Target, a winged helix-turn-helix transcriptional regulator from Caulobacter: MSISRELATPAAPTETAFPEAAATCPVERAIWIIGGRWKLLVIRALMLGGPQRYNDILRAIPQISAKELTRNLRELETAGLVAREAADPADRLAYGLTDLGASLHPAFKLLGEFGQALARPRAAASTGERD

Starting antibody Fv: VH: EVKLVESGGGLVKPGGSLKLSCAASGFTSRLYAYSWIRQTPEKRLEWVATIRFIGGSTYYPDSVKGRFTISKDNARNTLYLQMSSLRSGDTALYYCTRGGSKGNAILVWGQGTTVTVSS VL: DVLMTQTPLSLPVSLGDQASISCRSSQSLLDFLGVNFLEWYLQKPGQSPKLLIYKASNRFSGVPDRFSGSGSGTDFTLKISRVEAEDLGVYYCFQNDFGKGTFGSGTKLEIK

The site combined a helix and loop at Arg44 to Gln52, strands and loops at Ala83 to Thr98, and a helix beginning at Asp99. The heavy chain initially covered Pro51, Glu85 and Asp99, while the light chain covered Met47, Leu48 and His105. Binder residues carry the prefix H: or L:, target residues carry none, and numbering is sequential along each chain.

All structures and binding outcomes described here were computed, not measured. Each variant was compared with its parent, the best design up to that point.

## Variant 1

H:Y32W enlarged a CDR-H1 tyrosine that packed against Pro51. Predicted binding was sharply reduced. No reliable complex emerged, so the cause was uncertain, though the indole may have been too bulky for this space.

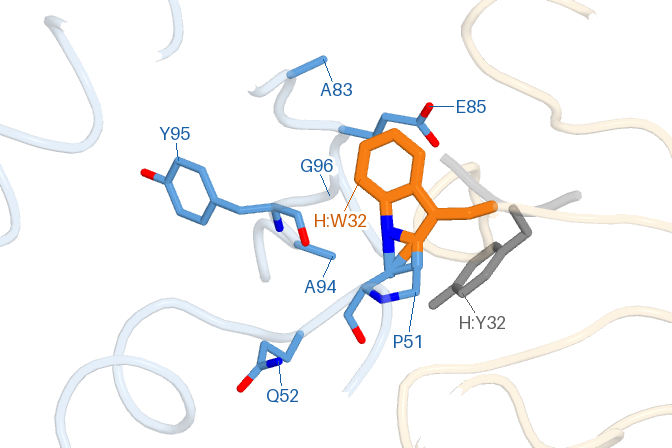
H:Y32W is shown near Pro51 and Gln52, with the old side chain gray, the new one orange and target residues blue. These views use one predicted model apiece and draw its polar contacts as dashes; only those that persist from model to model count as bonds in the text.

## Variant 2

H:R52S, H:G56S and L:F32Y were combined. H:Arg52 had formed a salt bridge with Asp99, the H:Gly56 backbone had hydrogen-bonded to the same residue, and L:Phe32 had rested on Met47, His105, Phe108 and Lys109. The variant ranked far worse and could not be placed with confidence. Removing the charge partner of Asp99 was one plausible cause, and adding a hydroxyl to a largely nonpolar contact was another.

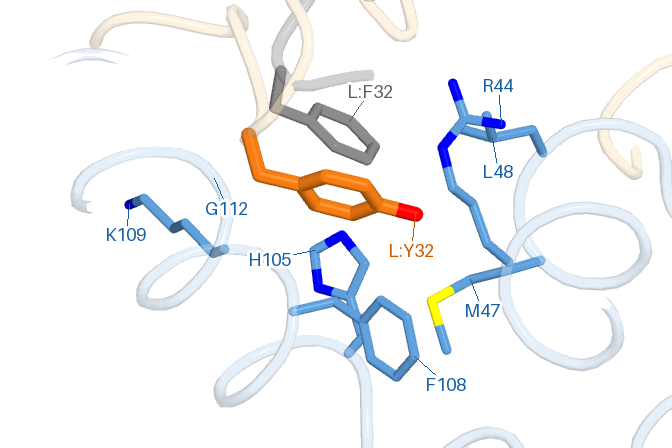
L:F32Y is shown with Met47, His105, Phe108 and Lys109.

## Variant 3

This variant carried H:S57T, H:K102E and L:N36S. H:Ser57 had hydrogen-bonded to Asp99 through backbone and side chain, H:Lys102 had grazed Gly49, and L:Asn36 had made no lasting contact. Predicted binding was improved, and the variant became the parent.

Threonine kept the hydroxyl and both kinds of bond to Asp99, and the other substitutions added no contacts of their own. H:Ser101 gained a hydrogen bond to the Pro51 backbone, while H:Phe27 left Pro89. The new bond may have helped, but no single substitution could be credited.

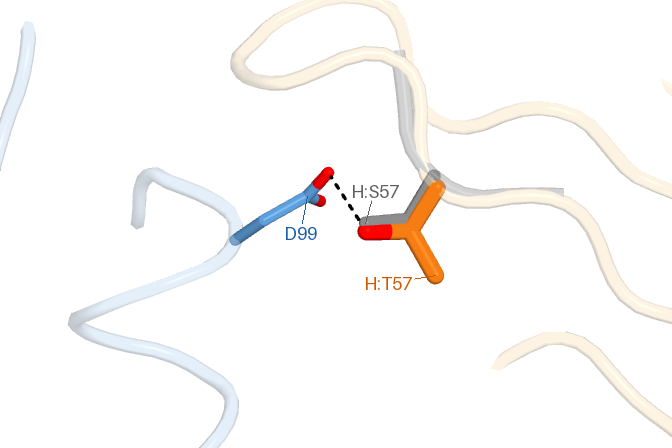
H:S57T is shown beside Asp99.

## Variant 4

H:G55S added a side chain to a CDR-H2 glycine that only brushed Asp99. It was computed to be strongly unfavorable. The serine hydrogen-bonded to Asp99, but the backbone bonds from H:Gly56 and H:Thr57 disappeared. Glycine probably permitted a loop shape that wrapped the carboxylate, an arrangement worth more than the added bond.

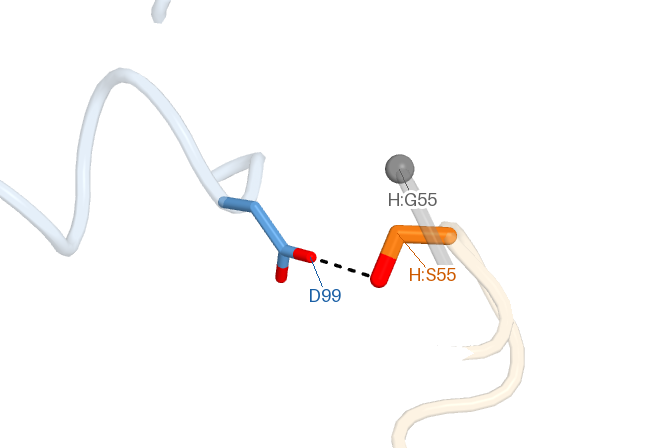
H:G55S is shown beside Asp99.

## Variant 5

L:F37L replaced a CDR-L1 ring that packed against Leu48. Predicted binding was essentially unchanged, and the parent was retained. Leucine hardly reached Leu48, while H:Arg52 picked up Ala102 and H:Phe27 picked up Asp88. The aromatic ring appeared dispensable here.

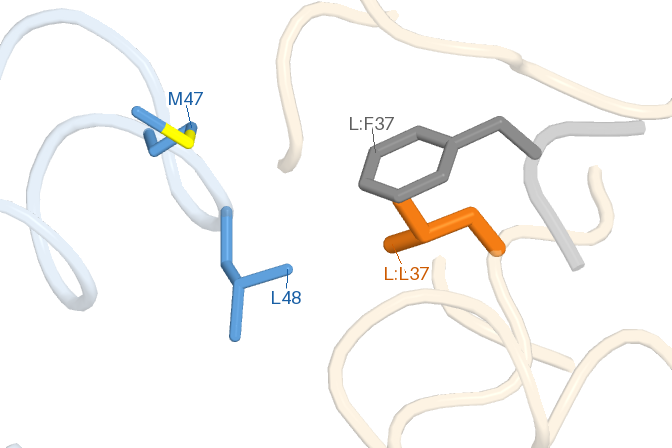
L:F37L is shown with Met47 and Leu48.

## Variant 6

H:R30H and L:L33R altered a salt-bridge partner of Glu85 and a leucine lying against Arg44 and Leu48, respectively. Together they were predicted to diminish binding greatly. Histidine kept only the backbone hydrogen bond to Glu85, and the new arginine lost Leu48 and scarcely met Arg44. The missing salt bridge, lost packing and repulsion between arginines could each have contributed.

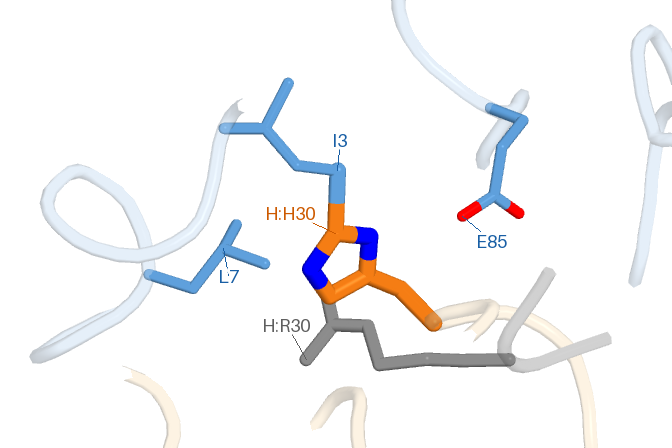
H:R30H is shown with Glu85, Ile3 and Leu7.

## Variant 7

H:L31F, H:G103L and L:V35M each enlarged an interface residue. H:Leu31 had sat among Pro51, Ala83, Glu85 and Ala94, H:Gly103 had made a backbone hydrogen bond with Gly49, and L:Val35 had touched Leu48. The combination ranked far below the parent, with no dependable binding geometry. Crowding was a possible explanation, but it could not be assigned to one position.

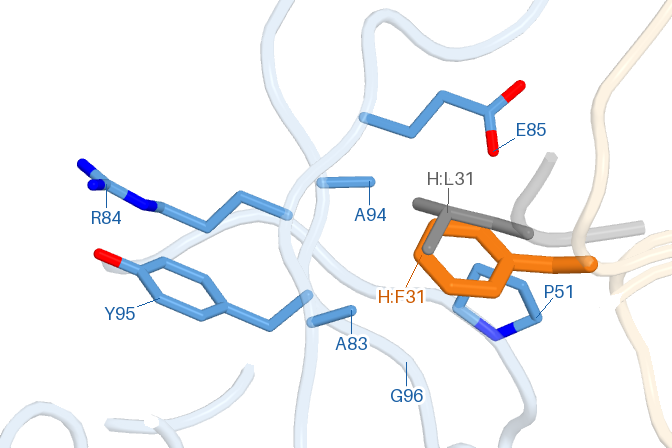
H:L31F is shown among Pro51, Ala83, Glu85 and Ala94.

## Variant 8

H:I54L exchanged isomers at a CDR-H2 position that contacted Ala83 and Thr98. This substitution was computed to be favorable and was carried forward. Leucine kept both contacts, and H:Phe27 extended onto Asp88 and Ala90. Moving the branch away from the backbone may have eased the fit, although the local contacts did not explain the gain.

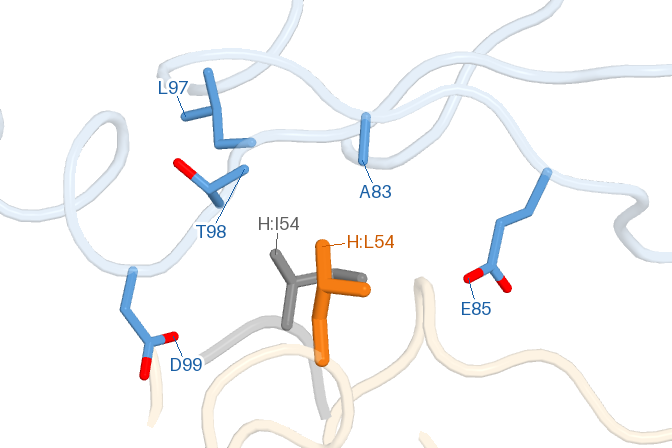
H:I54L is shown with Ala83, Thr98 and Asp99.

## Variant 9

H:L31I, L:F37W and L:F98I came next. The original residues had packed, respectively, against Pro51, Glu85 and Ala94; against Leu48; and against Met47, Ala102 and His105. Predicted binding fell steeply.

H:Ile31 traded Ala94 for Tyr95 and Gly96, L:Trp37 stayed on Leu48, and L:Ile98 reached only His105. Hydrogen bonds from H:Arg30 to Glu85 and from L:Lys55 to the Leu48 backbone were lost. Isoleucine was probably too short to replace the ring of L:Phe98, though the other substitutions may have shared responsibility.

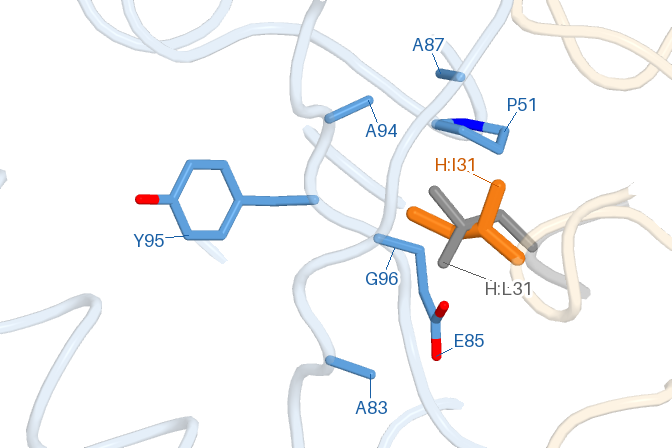
H:L31I is shown with Pro51, Glu85, Ala94, Tyr95 and Gly96.

## Variant 10

H:G55H and H:G56R replaced the glycines beside Asp99, and H:N104F replaced an asparagine hydrogen-bonded to the Met47 backbone. The set was computed to be highly unfavorable. H:His55 made no stable contact, and H:Arg56 lost the backbone bond without forming a salt bridge. H:Phe104 lay against Gly50, and CDR-H3 lost its bonds to Met47, Gly49 and Pro51. Larger side chains seemed to have disturbed both loops.

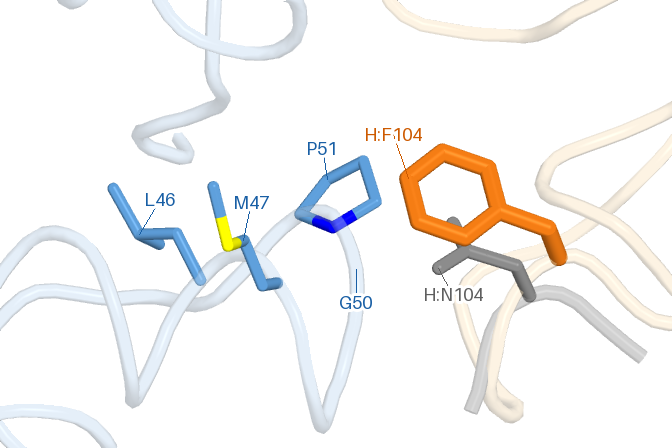
H:N104F is shown near Met47, Gly50 and Pro51.

## Variant 11

H:F27M, H:G103L and L:D97W were introduced together. H:Phe27 had covered Ala86, Ala87, Asp88 and Ala90, H:Gly103 had bonded to Gly49, and L:Asp97 had formed a salt bridge with Lys109. The variant ranked much worse. Methionine retained only Asp88, tryptophan could not replace the charge pair, and CDR-H3 again lost its bonds to Met47, Gly49 and Pro51. Any of these losses could have mattered.

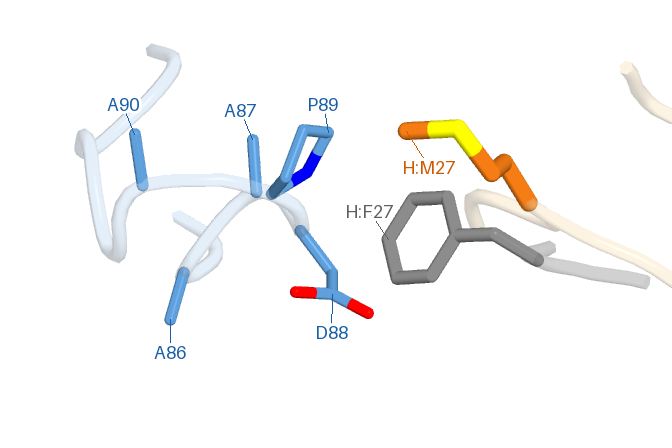
H:F27M is shown against the segment from Ala86 to Ala90.

## Variant 12

H:R30T replaced the arginine paired with Glu85, H:G56D replaced a backbone partner of Asp99, and L:L30I changed a residue without steady target contact. Predicted binding was reduced. Threonine offered Glu85 a hydrogen bond in place of the salt bridge, and H:Ser29 switched from Ala86 to Glu85. H:Asp56 kept its backbone bond but brought a negative charge near Asp99. Poorer charge matching was a likely explanation.

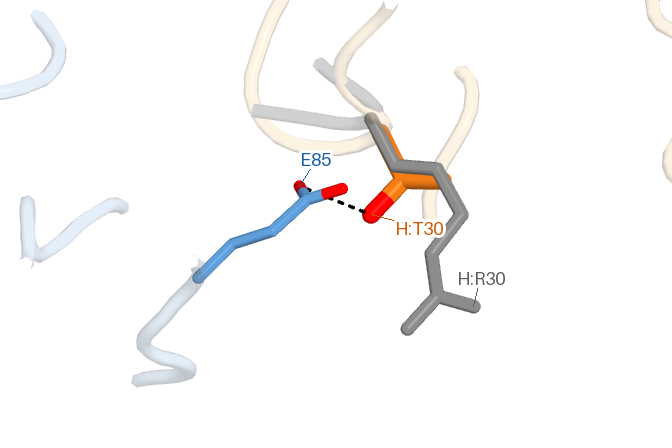
H:R30T is shown beside Glu85.

## Variant 13

H:G103D changed the glycine bonded to Gly49, and L:F32L shrank a residue that spanned Met47, Leu48, Phe108 and Lys109. The pair was predicted to diminish binding substantially. H:Asp103 preserved the backbone bond, whereas L:Leu32 touched only His105 and Lys109. Lost hydrophobic coverage offered one explanation, but a cost from replacing the glycine could not be excluded.

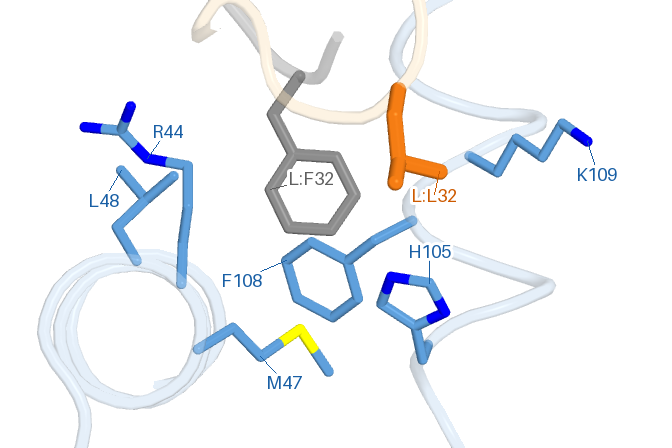
L:F32L is shown with Met47, Leu48, His105, Phe108 and Lys109.

## Variant 14

H:G103L was tested alone, at the glycine whose backbone met Gly49. It ranked far worse than the parent. That bond survived, but H:Ser101 lost its bond to Pro51. H:Glu102 bonded to the Pro51 backbone instead and came close to the like-charged target residue Asp56. The leucine apparently rearranged CDR-H3, which may also have contributed to the results of variants 7 and 11.

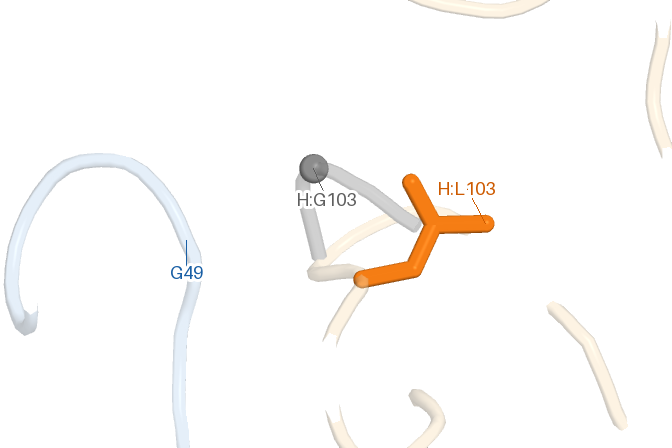
H:G103L is shown beside Gly49, with the old binder overlaid on the new pose.

## Variant 15

H:F53G removed a CDR-H2 ring with no lasting target contact, and L:F37M replaced the ring on Leu48. The pair was predicted to boost binding and defined the new parent.

Methionine maintained the Leu48 contact. H:Leu31, H:Tyr32 and H:Leu54 gained packing on Ala87, Asp88 and Glu85, respectively. In exchange, H:Arg30 lost its backbone bond to Glu85, H:Arg52 its packing on Asp99, and H:Leu54 its packing on Thr98. Glycine may have let the heavy-chain loops settle differently, but the two substitutions were not tested separately.

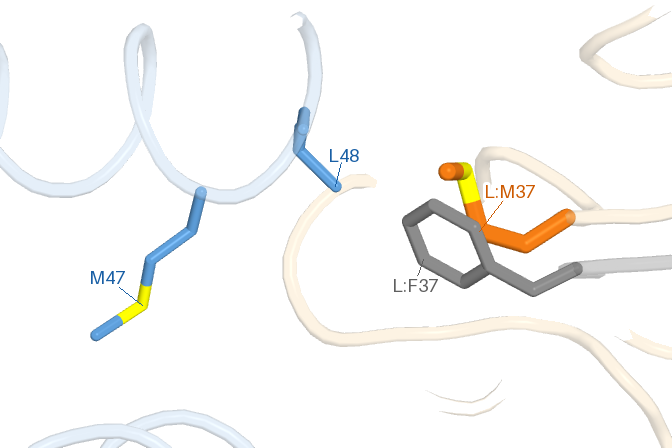
L:F37M is shown with Met47 and Leu48.

## Variant 16

L:L33E, L:M37Y and L:F98N placed more polar residues at hydrophobic positions. L:Leu33 had touched Arg44 and Leu48, L:Met37 had touched Leu48, and L:Phe98 had touched Met47, Ala102 and His105. The variant ranked worse.

Glutamate formed a salt bridge with Arg44 and tyrosine hydrogen-bonded to the Leu48 backbone, both keeping their packing. Asparagine, however, lost steady contact altogether, and H:Ser101 lost its bond to Gln52. The added polar interactions probably failed to make up for the missing phenylalanine.

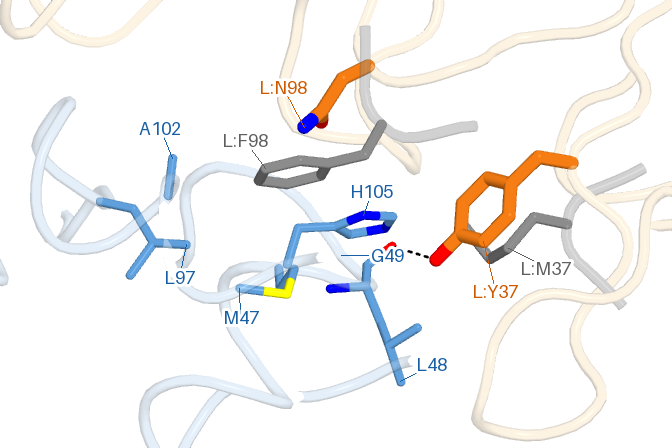
L:F98N and L:M37Y are shown with Met47, Leu48, Ala102 and His105.

## Variant 17

This variant combined H:L31M, H:G55S and H:S101M. H:Leu31 had packed against Pro51, Glu85, Ala87 and Ala94, H:Gly55 had skimmed Asp99, and H:Ser101 had hydrogen-bonded to Pro51 and Gln52. Predicted binding was greatly reduced.

Both methionines packed broadly and H:Ser55 bonded to Asp99, but the H:Ser101 bonds vanished, as did those from H:Tyr32 to Asp88 and from H:Arg52 to Thr98. Extra packing seemed a poor trade for these hydrogen bonds, and H:G55S had already been computed to be unfavorable alone.

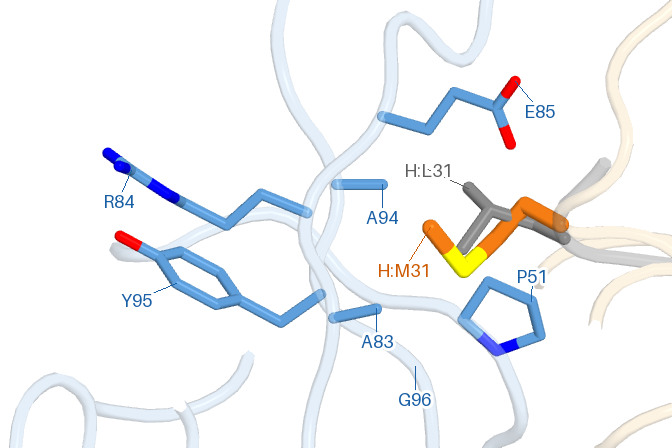
H:L31M is shown with Pro51, Arg84, Glu85, Ala94, Tyr95 and Gly96.

## The final design and what the predictions favored

Variant 15 was the best overall. It carried H:F53G, H:I54L, H:S57T, H:K102E, L:N36S and L:F37M, ranked far better than the starting design, and had a confidently predicted interface.

Final sequence: VH: EVKLVESGGGLVKPGGSLKLSCAASGFTSRLYAYSWIRQTPEKRLEWVATIRGLGGTTYYPDSVKGRFTISKDNARNTLYLQMSSLRSGDTALYYCTRGGSEGNAILVWGQGTTVTVSS VL: DVLMTQTPLSLPVSLGDQASISCRSSQSLLDFLGVSMLEWYLQKPGQSPKLLIYKASNRFSGVPDRFSGSGSGTDFTLKISRVEAEDLGVYYCFQNDFGKGTFGSGTKLEIK

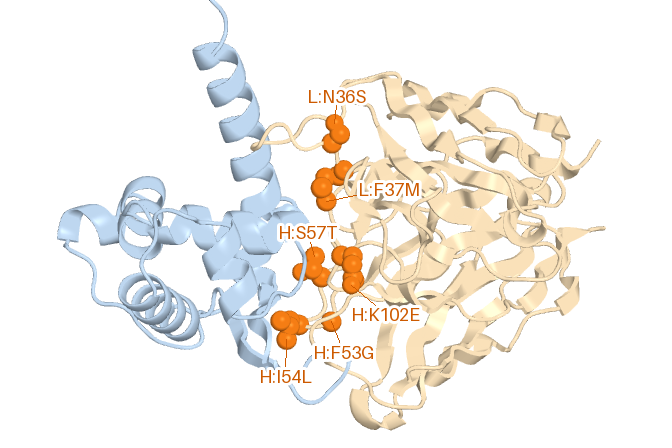
The final complex is shown with the target pale blue, the binder pale orange and the side chains that differ from the start as orange spheres.

The predictions favored a binder that matched the target's charges, with H:Arg30 at Glu85, H:Arg52 at Asp99, H:Arg98 at Asp88 and L:Asp97 at Lys109, although none of these pairs was tested in isolation. Asp99 was also held by the CDR-H2 backbone and the hydroxyl of H:Thr57. The target backbone from Met47 to Gln52 was served by small or polar residues at H:Ser101, H:Gly103 and H:Asn104.

Hydrophobic contacts favored particular shapes. The best design kept phenylalanine at L:32 and L:98 around Met47 and at H:27 along Ala86 to Ala90, with leucine at H:31 and H:54 against the strands and tyrosine at H:32 on Pro51. Beside Leu48, L:37 accepted phenylalanine, leucine or methionine.

The clearest substitutions to avoid, each computed to be strongly unfavorable alone, were tryptophan at H:32, serine at H:55 and leucine at H:103. More generally, the predictions favored keeping those two glycines and the broad aromatic contacts, and disfavored adding bulk or new polar bonds at the expense of existing backbone hydrogen bonds.